Engineer: The target is the sporulation initiation phosphoprotein of Halalkalibacterium, or possibly one domain of it: MTSKKDMLDVLRHSRHDWLNVIQLIKGYLALERYDRIEEVLEIAIQQALNESKLSNLSIPNVSCYLLTFNWLQPPYTLEFEVMGEVTDLQSIEQELESLVRAAADLFKAHCSLERENHLLLTFQLFPDFLRLTFDFQGKLCRLEELETALKHVLQKREDSFELREEECVFSVCFEKK

The starting design is a 63-residue minibinder: MPPLERDRRLAFRLARGRGSEAELRRFRRRYRAYAEFSEQARFIHRLIRRFFGDDADAFLARL

In silico complex, binder last:
């Protein structure tokens, strides 16, 4: 349950994001850099579409987790990209939430604050399945422990797996049930 | 730093051979993922043309 303080925080974060985009546009307008204004607008629209698509997949627990992740001052920044046509993923939500939370927690436990850390989640929405890619960059520690824990969570569902000190990448396909 | 400016600066570094191998691998993964969907392929191609202008075709050929 979200408190009124949490709702006000949501509105504050949304407002700051809008103001950042507006200030960038105003700066380029003053410089008559209309080409850069077009870039800013196109990317801002794509970002809004990403959030809208995520919110319309019938996976509210995953959607809320991802949309609010960065508000908690995490040791890495999380971003996501959603590609393809929205579809109903209710049948896989529990499986998806378990994987996303477990992987996110493992990256929190294994990343070093000596570098900027970043996790990119890519949702590829194909007609009959979802491919979800975890793409971490930064500094990871205790790689043998991390690999073992990730492989346990993945349960051989991954179709690729790469782990290095500065990068971890894996993909999982979920068929709609 | 706003994600738009970060992505643009990364693209310029990669085009000039200054990005890390990890950054290049991620850029290629993102490009390939976008390219599998018509709408997203058009979007990323428009951005690459805006970032690189006349050099966009040469950059795309290296991906």
């Amino acid at each position: 349950m979200t408190s009124k303080k949490d709702m006000l925080d949501v509105l504050r974060h949304s407002r700051h994001d809008w103001l950042n985009v507006i200030q960038l546009i105003k700066g380029y307008l003053a410089l008559e850099r209309y080409d850069r204004i077009e870039e800013v607008l196109e990317i801002a629209i794509q970002q809004a579409l990403n959030e809208s698509k995520l919110s319309n997949l019938s996976i509210p627990n995953v959607s809320c987790y991802l949309l609010t992740f960065n508000w908690l001052q995490p040791p890495y920044t999380l971003e996501f990209e959603v590609m393809g046509e929205v579809t109903d993923l209710q049948s896989i939500e529990q499986e998806l939430e378990s994987l996303v939370r477990a992987a996110a927690d493992l990256f929190k436990a294994h990343c070093s604050l000596e570098r900027e850390n970043h996790l990119l989640l890519t949702f590829q929405l194909f007609p009959d399945f979802l491919r979800l890619t975890f793409d971490f960059q930064g500094k990871l520690c205790r790689l043998e422990e991390l690999e073992t824990a990730l492989k346990h969570v993945l349960q051989k569902r991954e179709d690729s797996f790469e782990l290095r000190e500065e990068e971890c990448v894996f993909s999982v396909c979920f068929e709609k049930k | 730093m706003p994600p738009l400016e970060r992505d643009r600066r990364l693209a310029f570094r990669l085009a000039r051979g200054r990005g890390s191998e990890a950054e290049l691998r991620r850029f290629r993964r993102r490009y390939r993922a976008y390219a599998e969907f018509s709408e997203q392929a058009r979007f990323i191609h428009r951005l690459i043309r805006r970032f690189f202008g006349d050099d966009a075709d040469a950059f795309l050929a290296r991906l």

Where does it sit?

Analyst: It spans a target helix carrying E39, I43 and Q46, and strands carrying E81, M83, L120, F126, D135 and E167. All structures and binding effects here are computed, not measured.

Engineer: Binder E39, in helix 3, lies near the like-charged target E85. What does E to M at position 39 do?

Analyst: Predicted affinity is about the same, so the start remains the incumbent. The methionine rests against target Q46, and the repulsion it removes is probably minor.

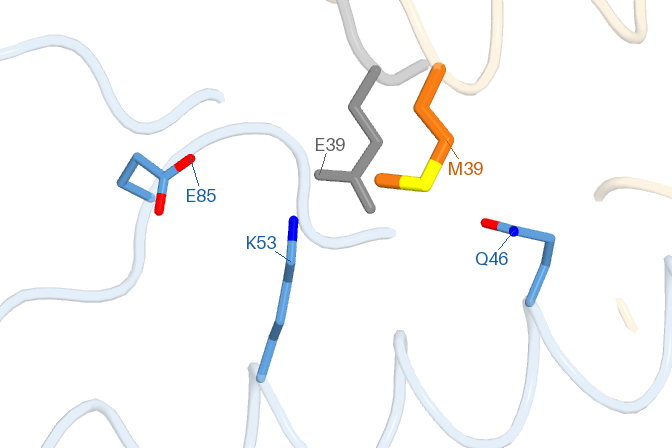
E to M at position 39, with the old side chain gray, the new one orange, and target Q46, K53 and E85 blue. Each close-up shows one of several predicted models, with close polar atoms joined by dashes; the text counts only contacts that most of the models share.

Engineer: What about R to Y at position 8 with L to I at position 47? Binder R8, in helix 1, lies against target R36, and L47, in helix 3, against target I43.

Analyst: The pair is expected to reduce affinity and is dropped. The tyrosine finds no steady partner, the isoleucine only grazes target E42, and binder E5 loses its salt bridge to target R36. Poorer packing from either mutation could be responsible.

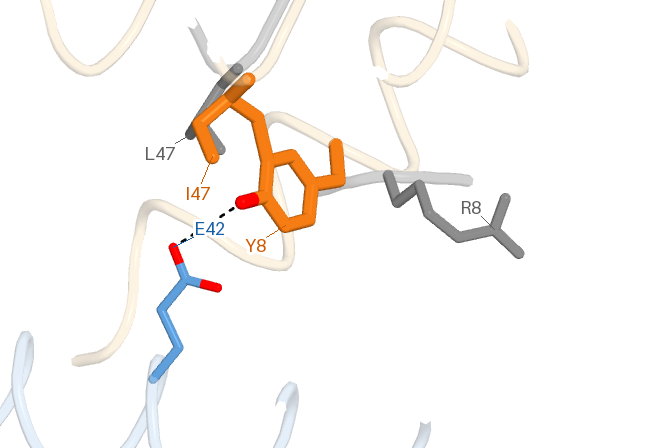
R to Y at position 8 and L to I at position 47 near target E42, with the old binder overlaid on the new pose.

Engineer: In helix 3, binder F43 touches target E42, I43 and Q46, while binder H45 has no steady contact. How about F to I at position 43 with H to N at position 45?

Analyst: Predicted affinity rises, and this design becomes the incumbent. The isoleucine keeps only target Q46, and the asparagine stays off the interface. A smaller side chain may fit the target helix more easily, but neither mutation can be credited alone.

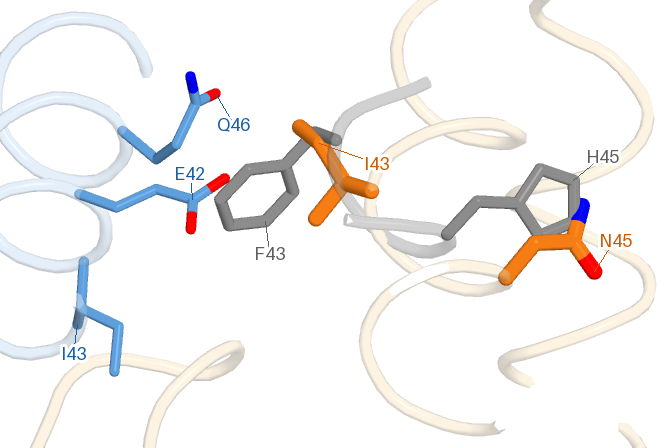
F to I at position 43 and H to N at position 45, with target E42, I43 and Q46.

Engineer: Take R to N at position 6 with F to I at position 37. Binder R6 pairs with target E79 and hydrogen-bonds to H118. Binder F37, in a loop, covers target M83, G84, Q124, L125 and F126.

Analyst: That is predicted to destabilize the complex greatly, so the incumbent stays. The binder shifts, its asparagine meets target E42 and I43, and its isoleucine misses target G84 and L125. Losing the salt bridge, the broad ring or both may be the cause.

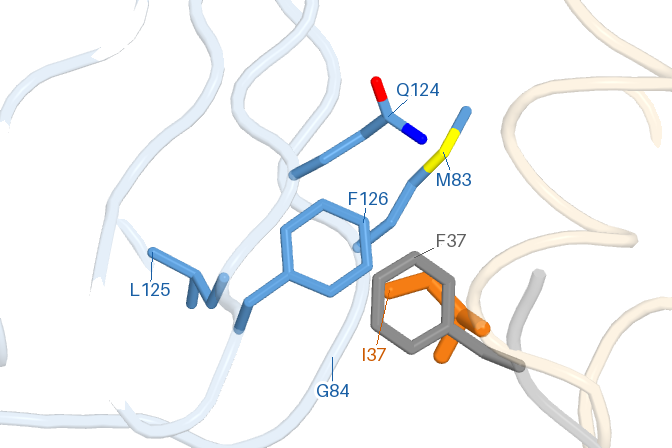
F to I at position 37 near target M83, Q124 and F126, with the old binder overlaid on the new pose.

Engineer: Binder R29, in helix 2, forms salt bridges with target D135 and E167 and touches V169. Binder R50, in helix 3, pairs with target E39. What of R to L at position 29 with R to F at position 50?

Analyst: Predicted affinity hardly moves, and neither is kept. The leucine still touches target V169, while the phenylalanine has no lasting contact. These salt bridges seem dispensable, or new contacts elsewhere compensate.

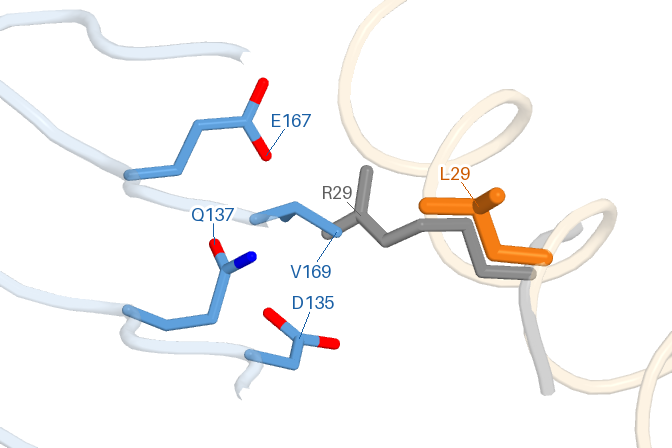
R to L at position 29, with target D135, Q137, E167 and V169.

Engineer: And R to S at position 25 with R to E at position 29? Binder R25 lies against target R164 and pairs with E166 and E167, beside the salt bridges of binder R29.

Analyst: Predicted affinity falls steeply, and the design is set aside. The binder cannot be placed reliably. Since leucine is tolerated at 29, the likely trouble is a glutamate facing target acids, the loss of binder R25, or both.

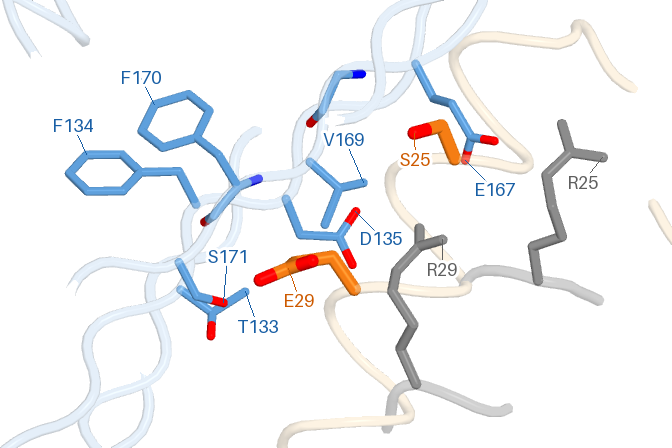
R to S at position 25 and R to E at position 29, overlaid on the earlier pose near target D135, E167 and V169.

Engineer: Binder E5, in helix 1, touches target I43. What happens with E to P at position 5?

Analyst: It is expected to reduce affinity sharply and is discarded. The proline meets target E39, E42 and I43, but the binder moves, and its P2 and P3 lose contacts. Proline's constrained backbone may reshape the start of the helix.

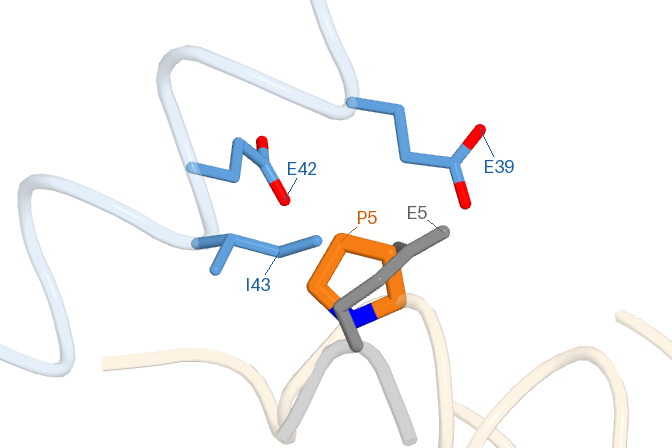
E to P at position 5 near target E39, E42 and I43, with the old binder overlaid on the new pose.

Engineer: Binder F12, also in helix 1, has no steady target contact. What about F to E at position 12?

Analyst: This is expected to enhance affinity, and it joins I43 and N45 in the binder as the new incumbent. The glutamate has no target partner either. Elsewhere, binder P3 reaches target E81, and a backbone hydrogen bond links binder A33 and target Q124, while other contacts lapse. The effect is presumably indirect, perhaps from a polar residue suiting the binder's arginine-rich surface.

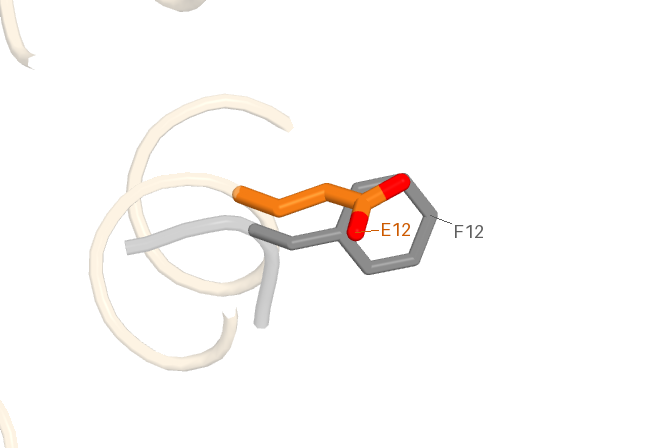
F to E at position 12, with no target residue close enough to draw.

Engineer: Binder R30, in helix 2, forms a salt bridge with target E81 and leans on L120. How does R to M at position 30 fare?

Analyst: Predicted affinity falls a long way, so arginine stays. Methionine keeps target L120, but the salt bridge goes and the binder shifts. The arginine's charged head probably helps position the binder.

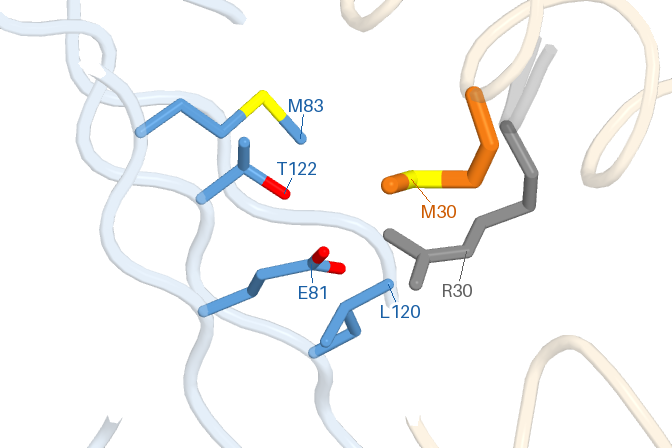
R to M at position 30, with target E81, M83, L120 and T122.

Engineer: Binder R8 now touches target E39 as well as the like-charged R36. What does R to F at position 8 give?

Analyst: Essentially unchanged predicted affinity, and the same incumbent. The ring settles against target E39 and I43, apparently an even trade of contacts.

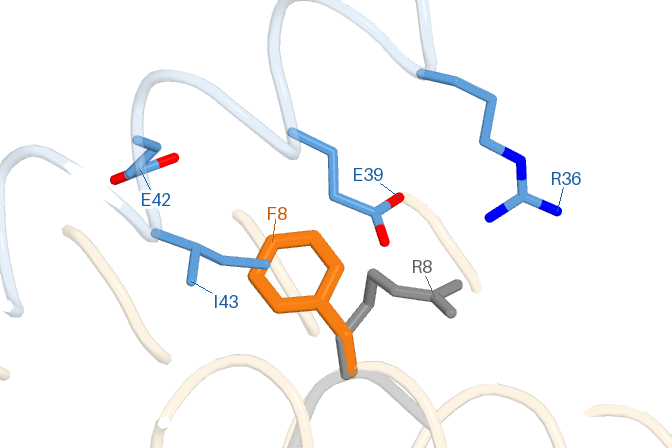
R to F at position 8, with target R36, E39, E42 and I43.

Engineer: Consider R to K at position 26 with F to L at position 37. Binder R26, in helix 2, touches target Q137, and binder F37 covers the patch around target M83 and F126.

Analyst: Together they are predicted to destabilize the complex severely, and both are dropped. No dependable binding arrangement emerges. The mutations preserve charge and hydrophobicity, so shape may matter, though their effects cannot be separated.

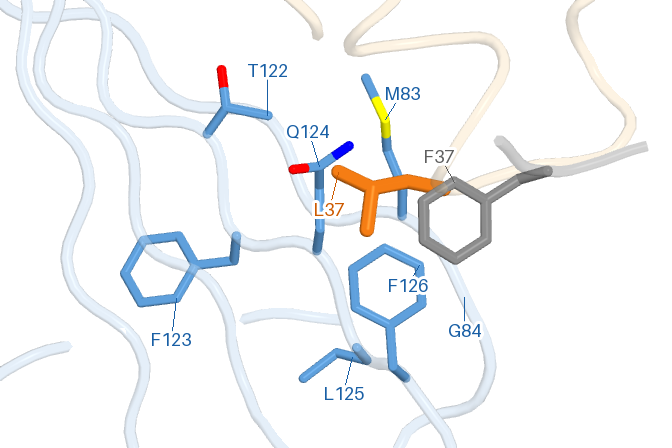
F to L at position 37, overlaid on the earlier pose near target M83, Q124 and F126.

Engineer: Binder R32, in helix 2, has no regular target partner. What about R to E at position 32?

Analyst: Predicted affinity falls, and the incumbent holds. The glutamate has no partner either, but binder A33 loses target Q124 and binder F37 loses target L125. Direct contacts don't explain this; added negative charge may be unwelcome near an acidic site.

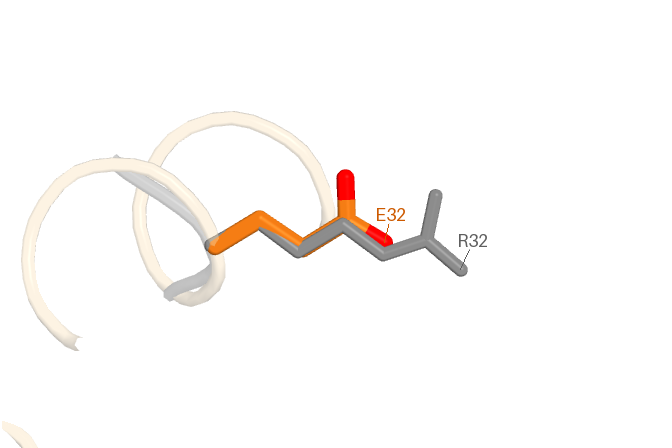
R to E at position 32, with no target residue within drawing range.

Engineer: Suppose R to F at position 8 comes with E to L at position 36. Binder R8 touches target R36 and E39, and binder E36, in helix 2, touches target F126.

Analyst: The complex is predicted to be about as stable, so neither is adopted. The ring again meets target E39 and I43, and the leucine keeps target F126. That contact appears not to need a charge.

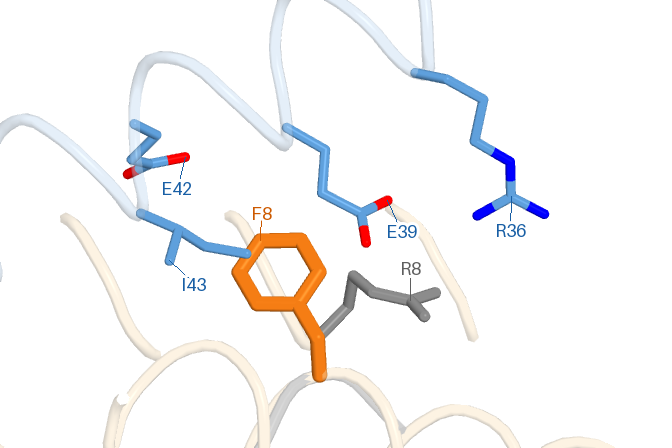
R to F at position 8, with target R36, E39, E42 and I43.

Engineer: And R to E at position 18 with E to L at position 36? Binder R18 sits in a loop without steady target contact, while binder E36 rests on target F126.

Analyst: Predicted affinity stays level, leaving the incumbent in place. The glutamate remains unpartnered, and the leucine just brushes target Q124 and F126. Charge reversal seems tolerable in this loop.

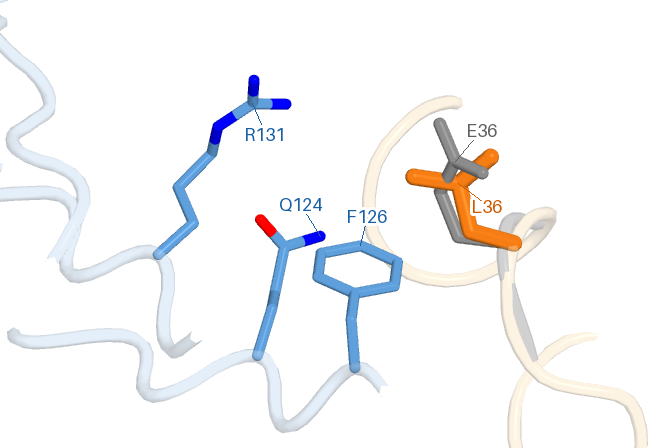
E to L at position 36, with target Q124, F126 and R131.

Engineer: What does F to Q at position 37 do alone, replacing the ring that spans target M83, G84 and Q124 through F126?

Analyst: It is expected to reduce affinity, so phenylalanine stays. Glutamine touches target M83 and hydrogen-bonds to the backbone of L125, which probably cannot repay the lost packing.

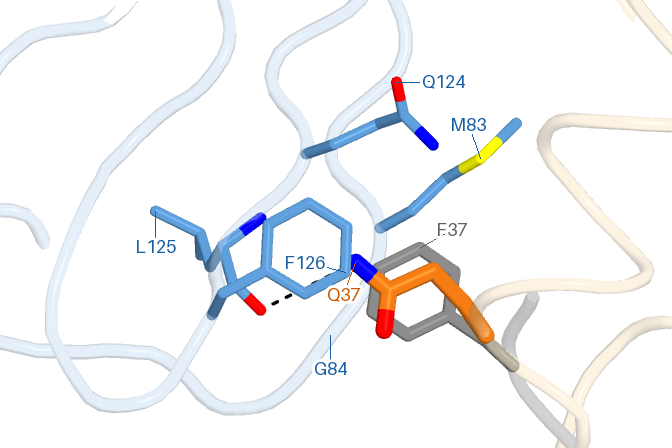
F to Q at position 37, with target M83, G84, Q124, L125 and F126.

Engineer: How about R to F at position 8 with R to E at position 32? The former arginine touches target R36 and E39, and the latter nothing steadily.

Analyst: No real change in affinity is predicted, and the pair is not kept. The ring lies on target E39 and I43, with the glutamate still off the interface. The phenylalanine may offset the cost that the glutamate carries alone, though the contacts don't show how.

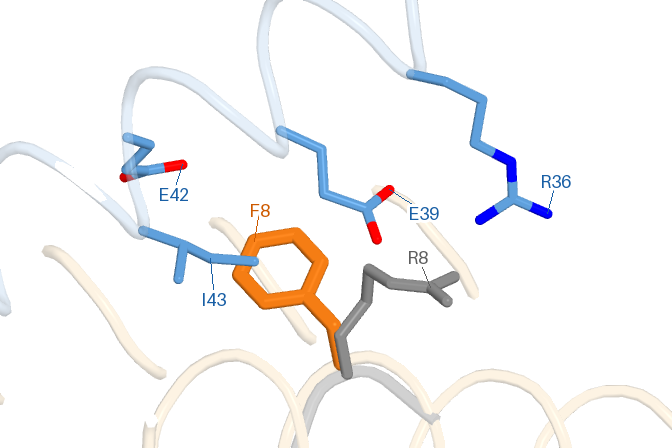
R to F at position 8, beside target R36, E39, E42 and I43.

Engineer: What about R to K at position 30, where the arginine pairs with target E81 and touches L120?

Analyst: Predicted affinity falls sharply, and arginine is retained. Lysine keeps both the salt bridge and the packing, so those contacts don't explain the drop, although binder P3 loses target L120. Taken with methionine, this suggests a need for arginine's reach or hydrogen-bonding geometry, beyond charge alone.

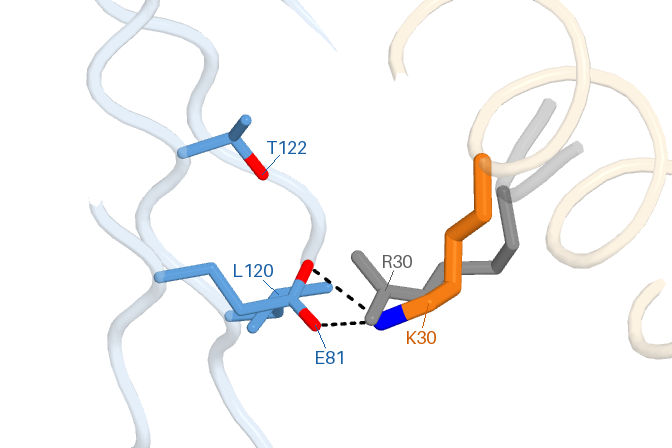
R to K at position 30, with target E81, L120 and T122.

Engineer: Binder P3 opens helix 1 against target E79, E81 and L120. What does P to M at position 3 do?

Analyst: It is predicted to destabilize the complex strongly and is dropped. Methionine touches target E79, H118 and L120, while binder R6 loses its salt bridge to target E79. The compact, rigid proline may seat this helix end in a way that a longer, flexible side chain cannot.

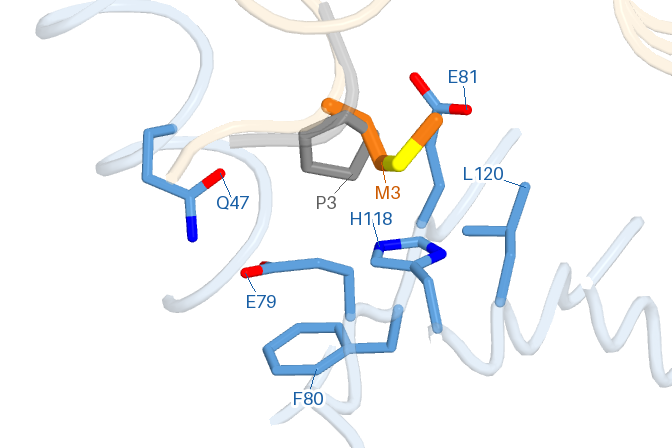
P to M at position 3, with target E79, E81, H118 and L120.

Engineer: Which design is best overall?

Analyst: The one combining F to E at position 12, F to I at position 43 and H to N at position 45. Its interface is modelled with confidence, and its predicted affinity is far above the start's. Its sequence is: MPPLERDRRLAERLARGRGSEAELRRFRRRYRAYAEFSEQARIINRLIRRFFGDDADAFLARL

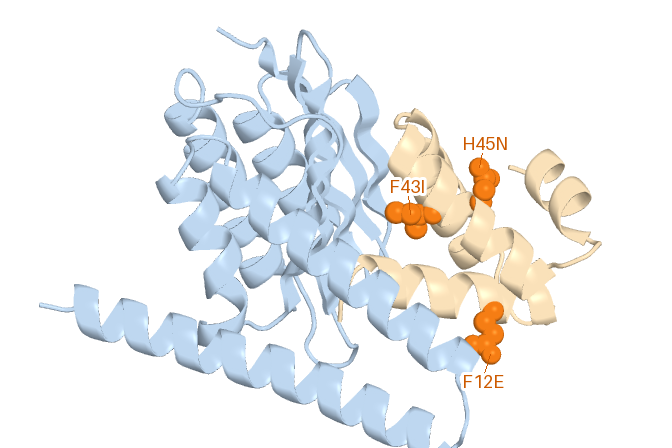
The whole final complex, with the target pale blue, the binder pale orange and the side chains that differ from the start as orange spheres.

Engineer: So what does this target want from a binder?

Analyst: The predictions favor arginine at binder position 30, against target E81 and L120, and phenylalanine at binder position 37, over target M83 and F126. They also favor proline at binder position 3, beside target E79, E81 and L120. Binder R6, R25 and R26 are prudent to keep, though the evidence comes only from paired mutations. Isoleucine at binder position 43 with asparagine at 45 is favored, as is glutamate at 12, away from the interface.

Binder positions 8, 36 and 39 accept some hydrophobic replacements without predicted gain. The predictions argue against lysine or methionine at 30, glutamine at 37, methionine at 3, proline at 5 and glutamate alone at 32. Less certainly, they also discourage smaller aliphatic side chains at 37 and an acid at 29, facing target D135 and E167.